Q: What are the target and the starting design, and how do they fit together?

The target is a Rap1a immunity protein domain-containing protein from Acetobacteraceae, possibly just one domain of it: MRALLLALLLVSGGAAAQGPDSTAAILPGCRAHLEGRHDRLEAEGICLGRLAVLLSNLDLIGACPPARPEIRPTLRILVDYMEKRPERWGEPFGRFGAEALRAAWPCPAAGR

The starting design is a 64-residue minibinder: NKEEILAKQFPKIYKENSKGLSKERRKRLFKAIKRVFLSLPYDEDYDDDDDDDEEFEEFERVLQ

Predicted complex (target, then binder):
Amino acid sequence: MRALLLALLLVSGGAAAQGPDSTAAILPGCRAHLEGRHDRLEAEGICLGRLAVLLSNLDLIGACPPARPEIRPTLRILVDYMEKRPERWGEPFGRFGAEALRAAWPCPAAGR
Amino acid sequence: NKEEILAKQFPKIYKENSKGLSKERRKRLFKAIKRVFLSLPYDEDYDDDDDDDEEFEEFERVLQ
Repeated sequence: MRALLLALLLVSGGAAAQGPDSTAAILPGCRAHLEGRHDRLEAEGICLGRLAVLLSNLDLIGACPPARPEIRPTLRILVDYMEKRPERWGEPFGRFGAEALRAAWPCPAAGR
Repeated sequence: NKEEILAKQFPKIYKENSKGLSKERRKRLFKAIKRVFLSLPYDEDYDDDDDDDEEFEEFERVLQ
């Protein structure tokens, strides 16, 4: 009984911290999409889903995009930002991507 | 068949990313996923505007 409880705690802690949510895990699907490759559709779908999460939460992120952000230019912003910073690919894609969008779409000079 | 693969991914991607969201945030997510996925098969400028509010309500009814 004690050994089973310890094993469950260790597995739970490790599995939630890294892996499928990391920039390293998601970025390849984003790159494939920008390059027009459709030989990685599952990875592409995961990337595009995470992009959709970012785009549906721009107000919470604190980004001030132009009128209506376009899909491919936005994804290019994310990929370019993240590829310049490979030492950070262990970070969660969502947080790293939110930072990228805030940097690309700062609020107007009058506000911030 | 990329359309079939994308159709299978949509509900999974939505469910994975919609947990704990208010109805307003879930609707925003649904619309965003739809915009993003619809541009995959063709070119980057695919802009087909539907009445997404009615479609969202139907999608959530079936999903539950």

A: All structures and binding outcomes here are computed predictions, not measurements. The binder lays two helices against the target. Its first helix, through I5, Q9, I13 and N17, follows the target from L41 to V53. Its second sets L29, A32, I33, V36, F37 and L40 around target L48 and A52, while its R25 and R28 form salt bridges with target D59. This design is the first incumbent, the best so far, to which changes are made and compared.

Q: Binder I13 rests on target G45 and G49. Does I13Y disrupt association with the target?

A: Yes, association is predicted to be severely disrupted, and no reliable bound arrangement emerges. Glycines have no side chain, so they let a partner helix come very close. Tyrosine is probably too bulky for that tight approach.

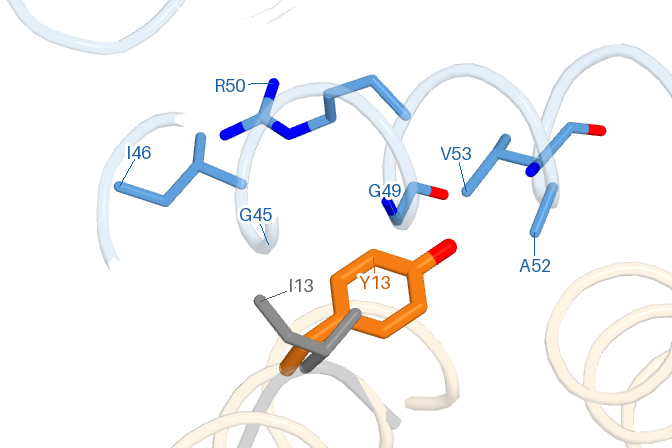
I13Y overlaid on the incumbent's pose near target G45, G49 and V53, with the old side chain gray, the new one orange and target residues blue. In every panel, a dashed line is a polar contact in that particular model; the text goes by what most predictions agree on, which may be fewer bonds.

Q: Binder L40 lies against target H33 and L48. What is the expected outcome of L40F?

A: Binding is likely comparable to the incumbent's, so leucine stays. The phenylalanine keeps both contacts and also reaches target L41 and E44. There seems to be room for a larger hydrophobic group, but no reward for it.

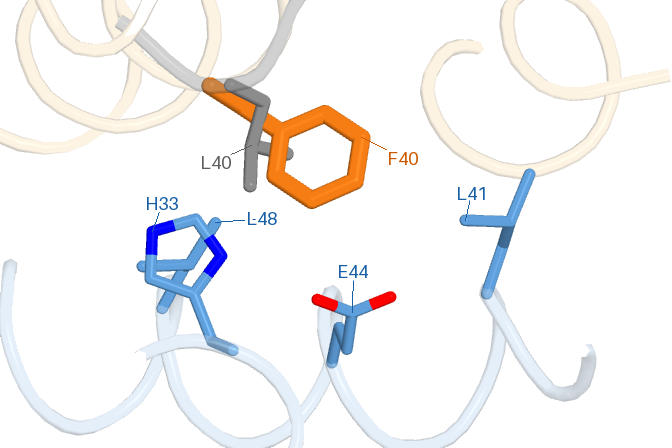
L40F beside target H33, L41, E44 and L48.

Q: Binder R28 forms a salt bridge with target D59. How does binding shift, if at all, with R28F?

A: It shifts sharply downward in the prediction, leaving no dependable pose. Replacing a positive charge with a nonpolar ring probably suits the acidic D59 poorly.

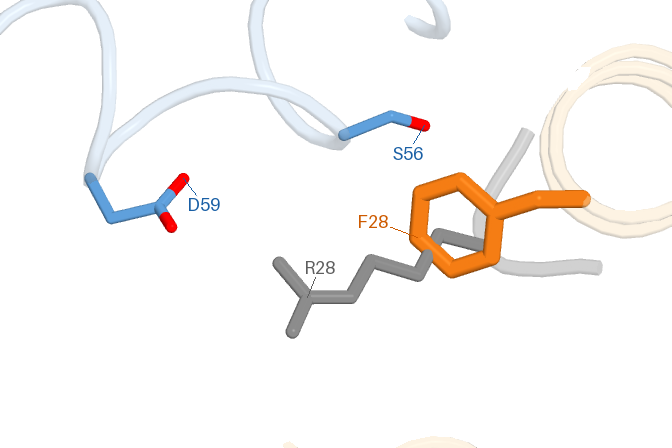
R28F beside target S56 and D59.

Q: Binder A32 touches target A52. Does A32M make this a weaker binder?

A: No, predicted binding is essentially unchanged, and alanine stays. Methionine keeps A52 and extends to target L55 and S56. Its flexible chain apparently finds space without adding much.

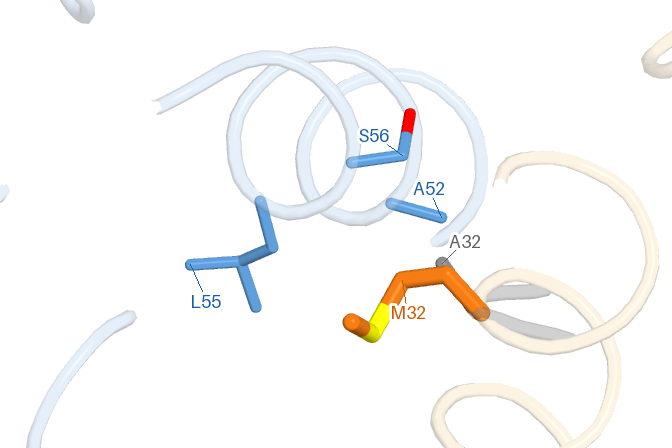
A32M beside target A52, L55 and S56.

Q: Binder K2 only grazes target H38 and L41, and R28 pairs with target D59. If the incumbent acquires K2Q+R28F, which way would binding move?

A: Far downward, most likely, with no trustworthy placement of the binder. R28F does this by itself, so the result says little about K2Q except that it provides no rescue.

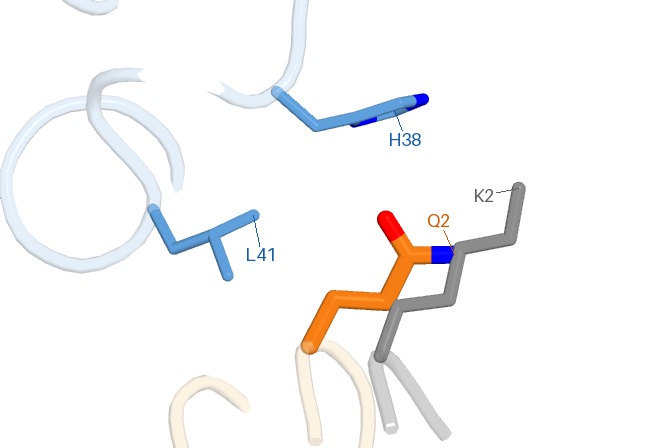
K2Q, one of the paired changes, near target H38 and L41.

Q: Binder I5 leans on target L41. Does I5D disrupt association?

A: Yes, the predicted disruption is large, and the complex has no well-supported arrangement. Aspartate likely fails to cover the leucine as isoleucine does, and it puts a charge that prefers water against a nonpolar surface.

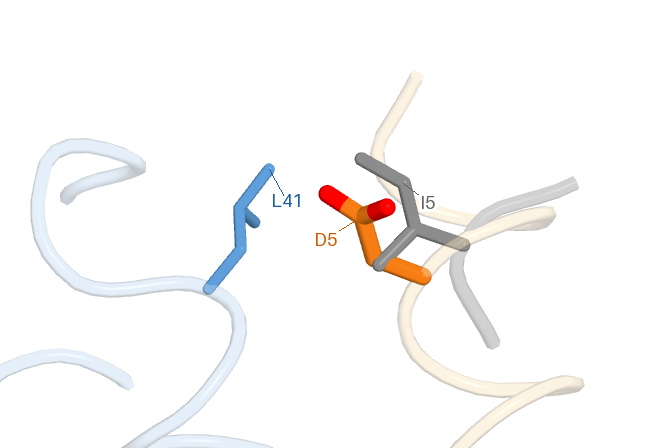
I5D beside target L41.

Q: Binder Q9 hydrogen-bonds to the backbone of target L41 and E42, and binder V36 nestles among target L48, A52 and I71. What is expected of Q9Y+V36E?

A: Binding is likely much impaired, and no credible pose is found. Glutamate would bring a charge into a hydrophobic pocket, while tyrosine might crowd the first helix's contact. Either or both could be responsible.

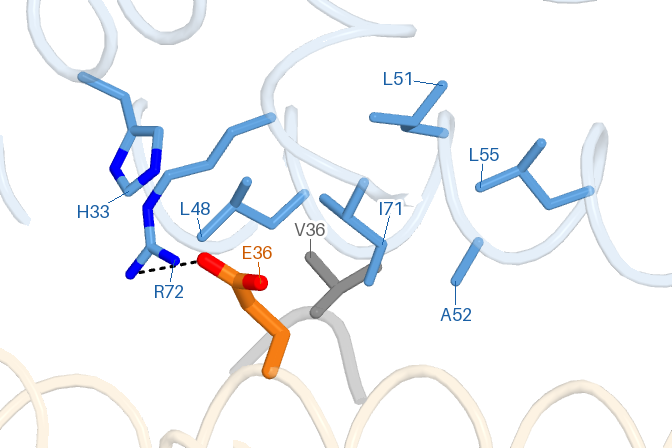
V36E, one of the paired changes, near target L48, A52 and I71.

Q: Binder I33 contacts target A52. How does binding shift, if at all, with I33L?

A: Predicted binding shifts upward, and this design becomes the incumbent. Leucine touches the same A52, so the contacts alone don't explain the gain. It branches farther from the backbone and favors helices more than isoleucine does, which may help it settle against the target.

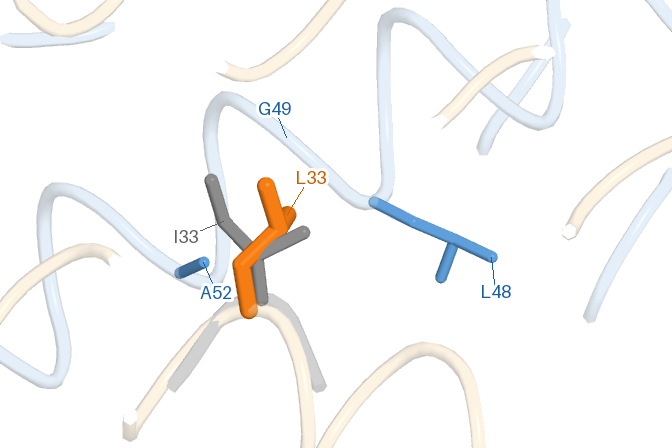
I33L beside target L48, G49 and A52.

Q: In this incumbent, binder Q9 hydrogen-bonds to the backbone of target L41. Does Q9I make it a weaker binder?

A: Yes, it is predicted to be weaker, so the incumbent stands. Isoleucine gives up the hydrogen bond and lies against target E42, G45 and I46. The binder also repositions: its E16 pairs with target R50, but its R25 loses a hydrogen bond to the backbone of target S56, and its L6 leaves target E44. The new packing apparently doesn't repay these losses here.

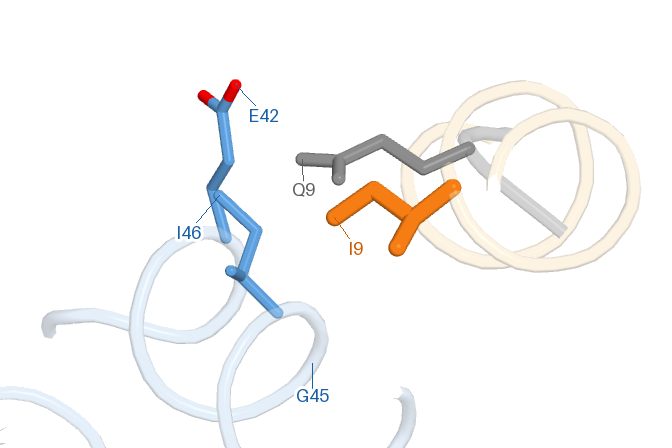
Q9I beside target E42, G45 and I46, with the earlier binder overlaid on the new pose.

Q: Binder N17 rests on target V53. If the incumbent acquires N17E, which way would binding move?

A: Downward, most likely, so asparagine stays. Glutamate keeps V53 and gains a salt bridge with target R50, while binder L6 loses target E44. The contacts give no clear explanation, though an exposed salt bridge may not repay the cost of holding a charge beside valine.

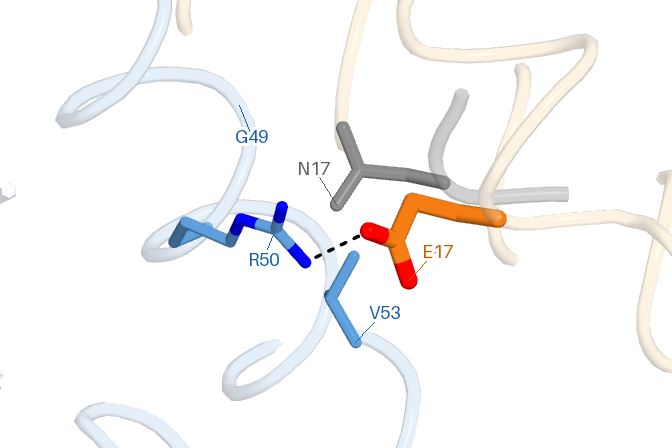
N17E beside target G49, R50 and V53.

Q: Binder Q9 bonds to the backbone of target L41, while binder P41 makes no lasting contact. Does Q9I+P41L disrupt association?

A: No, association is predicted to be promoted, and both changes enter the incumbent. The binder repositions much as it does with Q9I alone, with I9 on target E42, G45 and I46, and E16 paired with target R50. Since Q9I alone is unfavorable, P41L makes the difference in this combination, although the binder's new L41 has no stable target contact. Removing proline may steady the second helix, an indirect effect that could depend on I9.

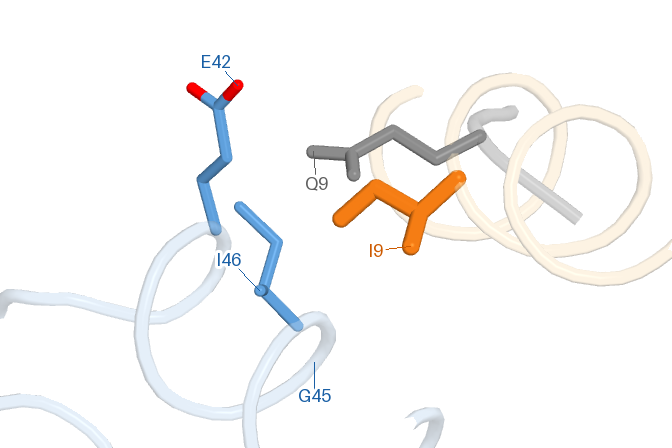
Q9I, paired here with P41L, beside target E42, G45 and I46, with the earlier binder overlaid on the new pose.

Q: Binder L6 just brushes target G45, and binder L33 now covers target G49 and A52. What is expected of L6W+L33I?

A: Binding is likely far poorer than the incumbent's. Tryptophan finds no consistent partner, and isoleucine keeps A52 but misses G49. Binder R25 also loses its hydrogen bond to target N57, and binder L40 leaves target L41. Undoing the favorable I33L plausibly contributes, but its share can't be separated from the tryptophan's.

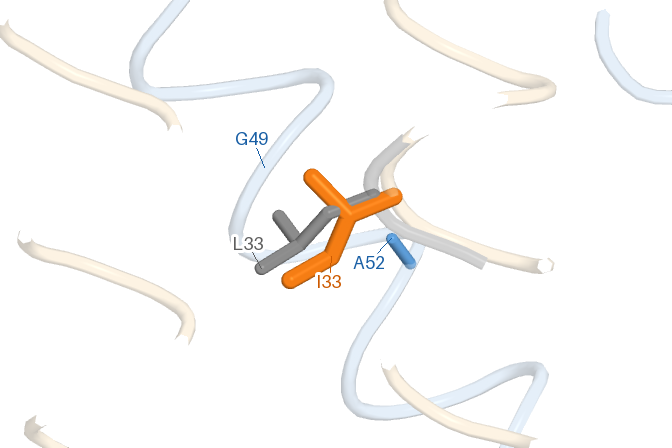
L33I, one of the paired changes, beside target G49 and A52.

Q: Binder R28 pairs with target D59. In the binder's loop, D45 pairs with target R68 and touches I71. How does binding shift, if at all, with R28Q+D45R?

A: It shifts downward in the prediction, and neither change is kept. Q28 merely skims target S56. R45 finds target E70 in place of R68, and binder D47 loses its salt bridge to R68 too. Charge matching probably suffers at both sites, though neither change is isolated.

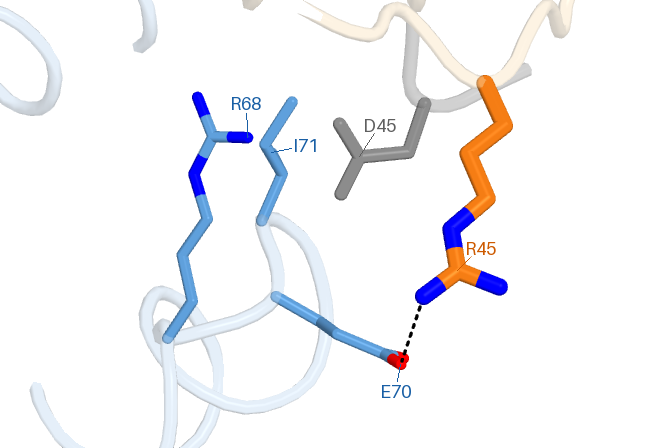
D45R, one of the paired changes, near target R68, E70 and I71.

Q: Binder D50, in the same loop, has no regular contact with the target. Does D50E weaken binding?

A: No, predicted binding is about the same, and aspartate stays. Glutamate finds no partner either, as might be expected of a similar acid away from the interface.

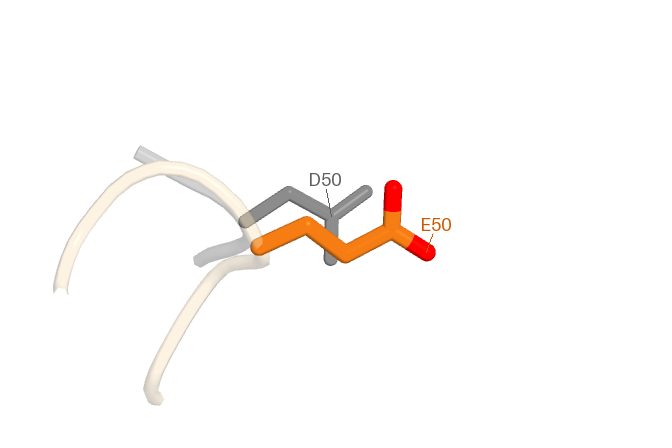
D50E, with no target residue near enough to be drawn.

Q: Binder R28 still pairs with target D59. If the incumbent acquires R28K, which way would binding move?

A: Probably nowhere, so arginine stays. Lysine only grazes target S56 and D59, and binder R25 loses its hydrogen bond to target N57. Set beside the phenylalanine and glutamine designs, this suggests that positive charge near D59 matters more than a precise salt bridge.

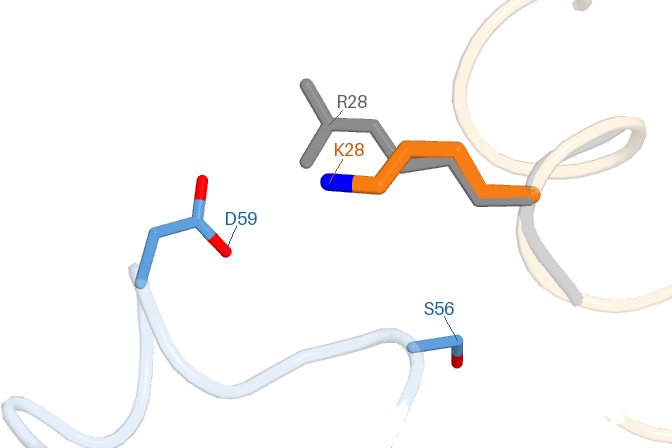
R28K beside target S56 and D59.

Q: Binder D47 forms a salt bridge with target R68. Does D47E disrupt association?

A: No, association is predicted to be unaffected, and the incumbent stands. The longer glutamate hardly reaches R68. Keeping a negative charge nearby may suffice, or this pairing may contribute little.

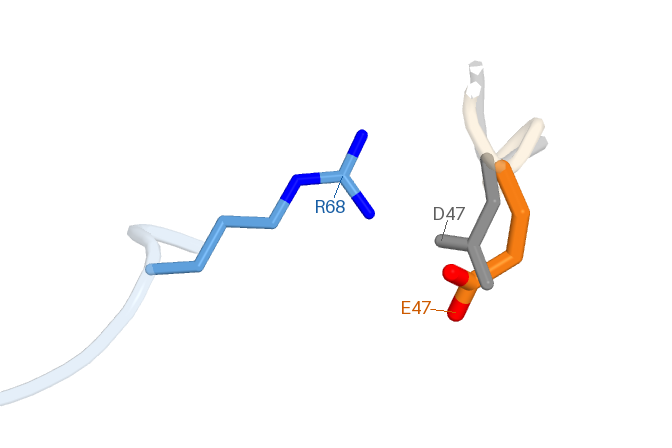
D47E beside target R68.

Q: Binder P11, in the first helix, has no persistent target contact. What is expected of P11A?

A: Binding is likely improved, and this design becomes the incumbent. Alanine has no persistent contact either, but binder L6 now meets target L41, and binder F37 meets target G49. Proline lacks the backbone hydrogen that helices use for bonding, so alanine may give a more regular helix that seats its neighbors better.

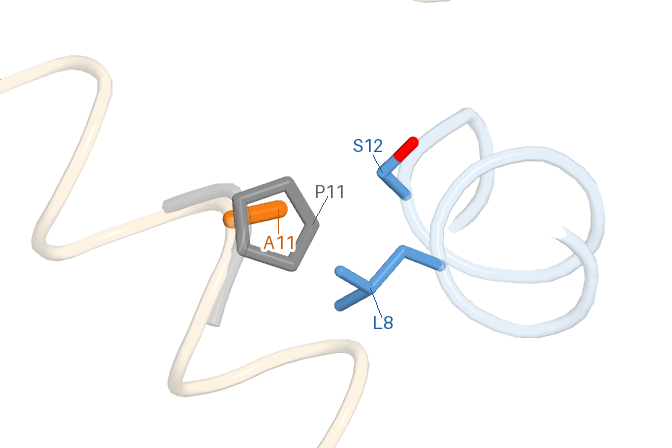
P11A near target L8 and S12, with the earlier binder overlaid on the new pose.

Q: Binder E55, in the third helix, lies against target L5. How does binding shift, if at all, with E55D?

A: It doesn't shift appreciably in the prediction, so glutamate stays. The shorter aspartate loses L5, which suggests that this contact carries little weight.

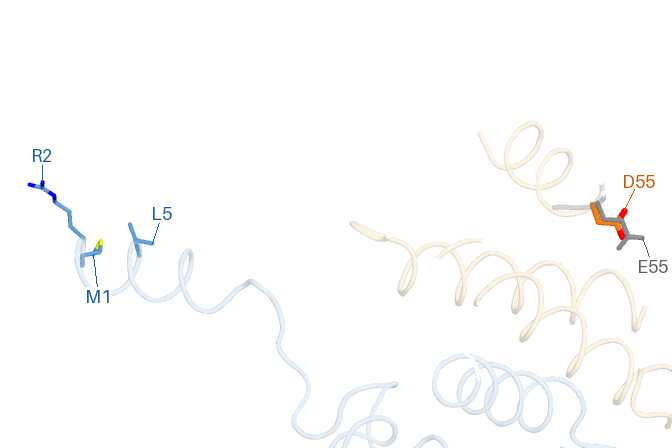
E55D near target M1, R2 and L5.

Q: With A11 in place, binder D47 still pairs with target R68. Does D47E make this incumbent a weaker binder?

A: No, predicted binding is again about level, and aspartate stays. Glutamate once more makes only glancing contact with R68, so the exact pairing seems dispensable in this background too.

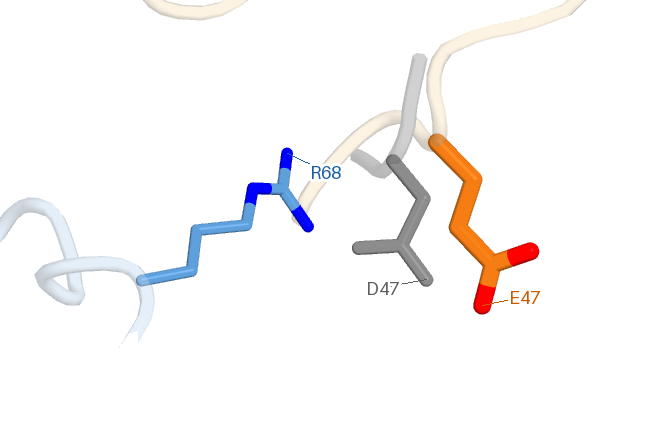
D47E beside target R68 in the design carrying A11.

Q: Which design comes out best overall?

A: The one carrying Q9I+P11A+I33L+P41L. It is predicted to bind far better than the start, with a confidently modelled interface. Its sequence is: NKEEILAKIFAKIYKENSKGLSKERRKRLFKALKRVFLSLLYDEDYDDDDDDDEEFEEFERVLQ

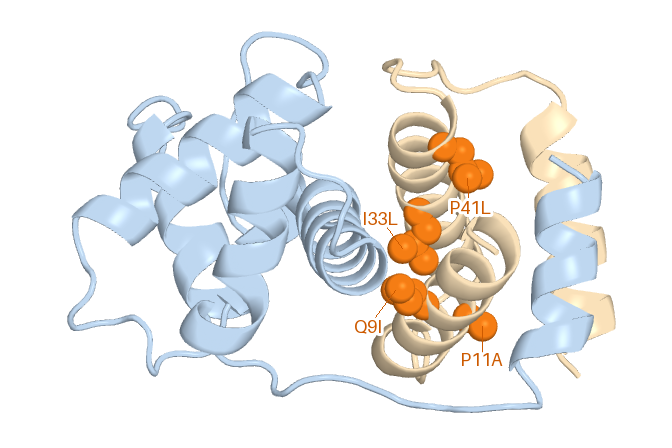
The final complex, with the target pale blue, the binder pale orange and side chains that differ from the start as orange spheres.

Q: What does this target want from a binder?

A: The predictions favor close hydrophobic packing along the target helix from L41 to V53. On the binder, that means a nonpolar I5 against target L41, an I13 compact enough for the glycine surface, leucine at 33 over target G49 and A52, and V36 among target L48, A52 and I71. Binder positions 32 and 40 accept larger hydrophobic side chains without a gain. The binder also meets the target's N-terminal segment, but those contacts are largely unexamined.

At the edges, the predictions favor positive charge near target D59, supplied by binder R25 and either arginine or lysine at 28. Acidic loop residues at binder 45 and 47 complement target R68, though the exact pairing at 47 seems optional. Within the binder's helices, they favor replacing proline with alanine at 11, and with leucine at 41 alongside isoleucine at 9.

They disfavor aromatic rings at binder 13 and 28, aspartate at 5, glutamate at 17, and isoleucine at 9 while P41 remains. Glutamate at 36, tyrosine at 9, tryptophan at 6, glutamine at 28 and arginine at 45 are suspect, but appear only in paired changes. Added contacts alone are a poor guide, since side-chain fit, charge and helix shape appear to count for more.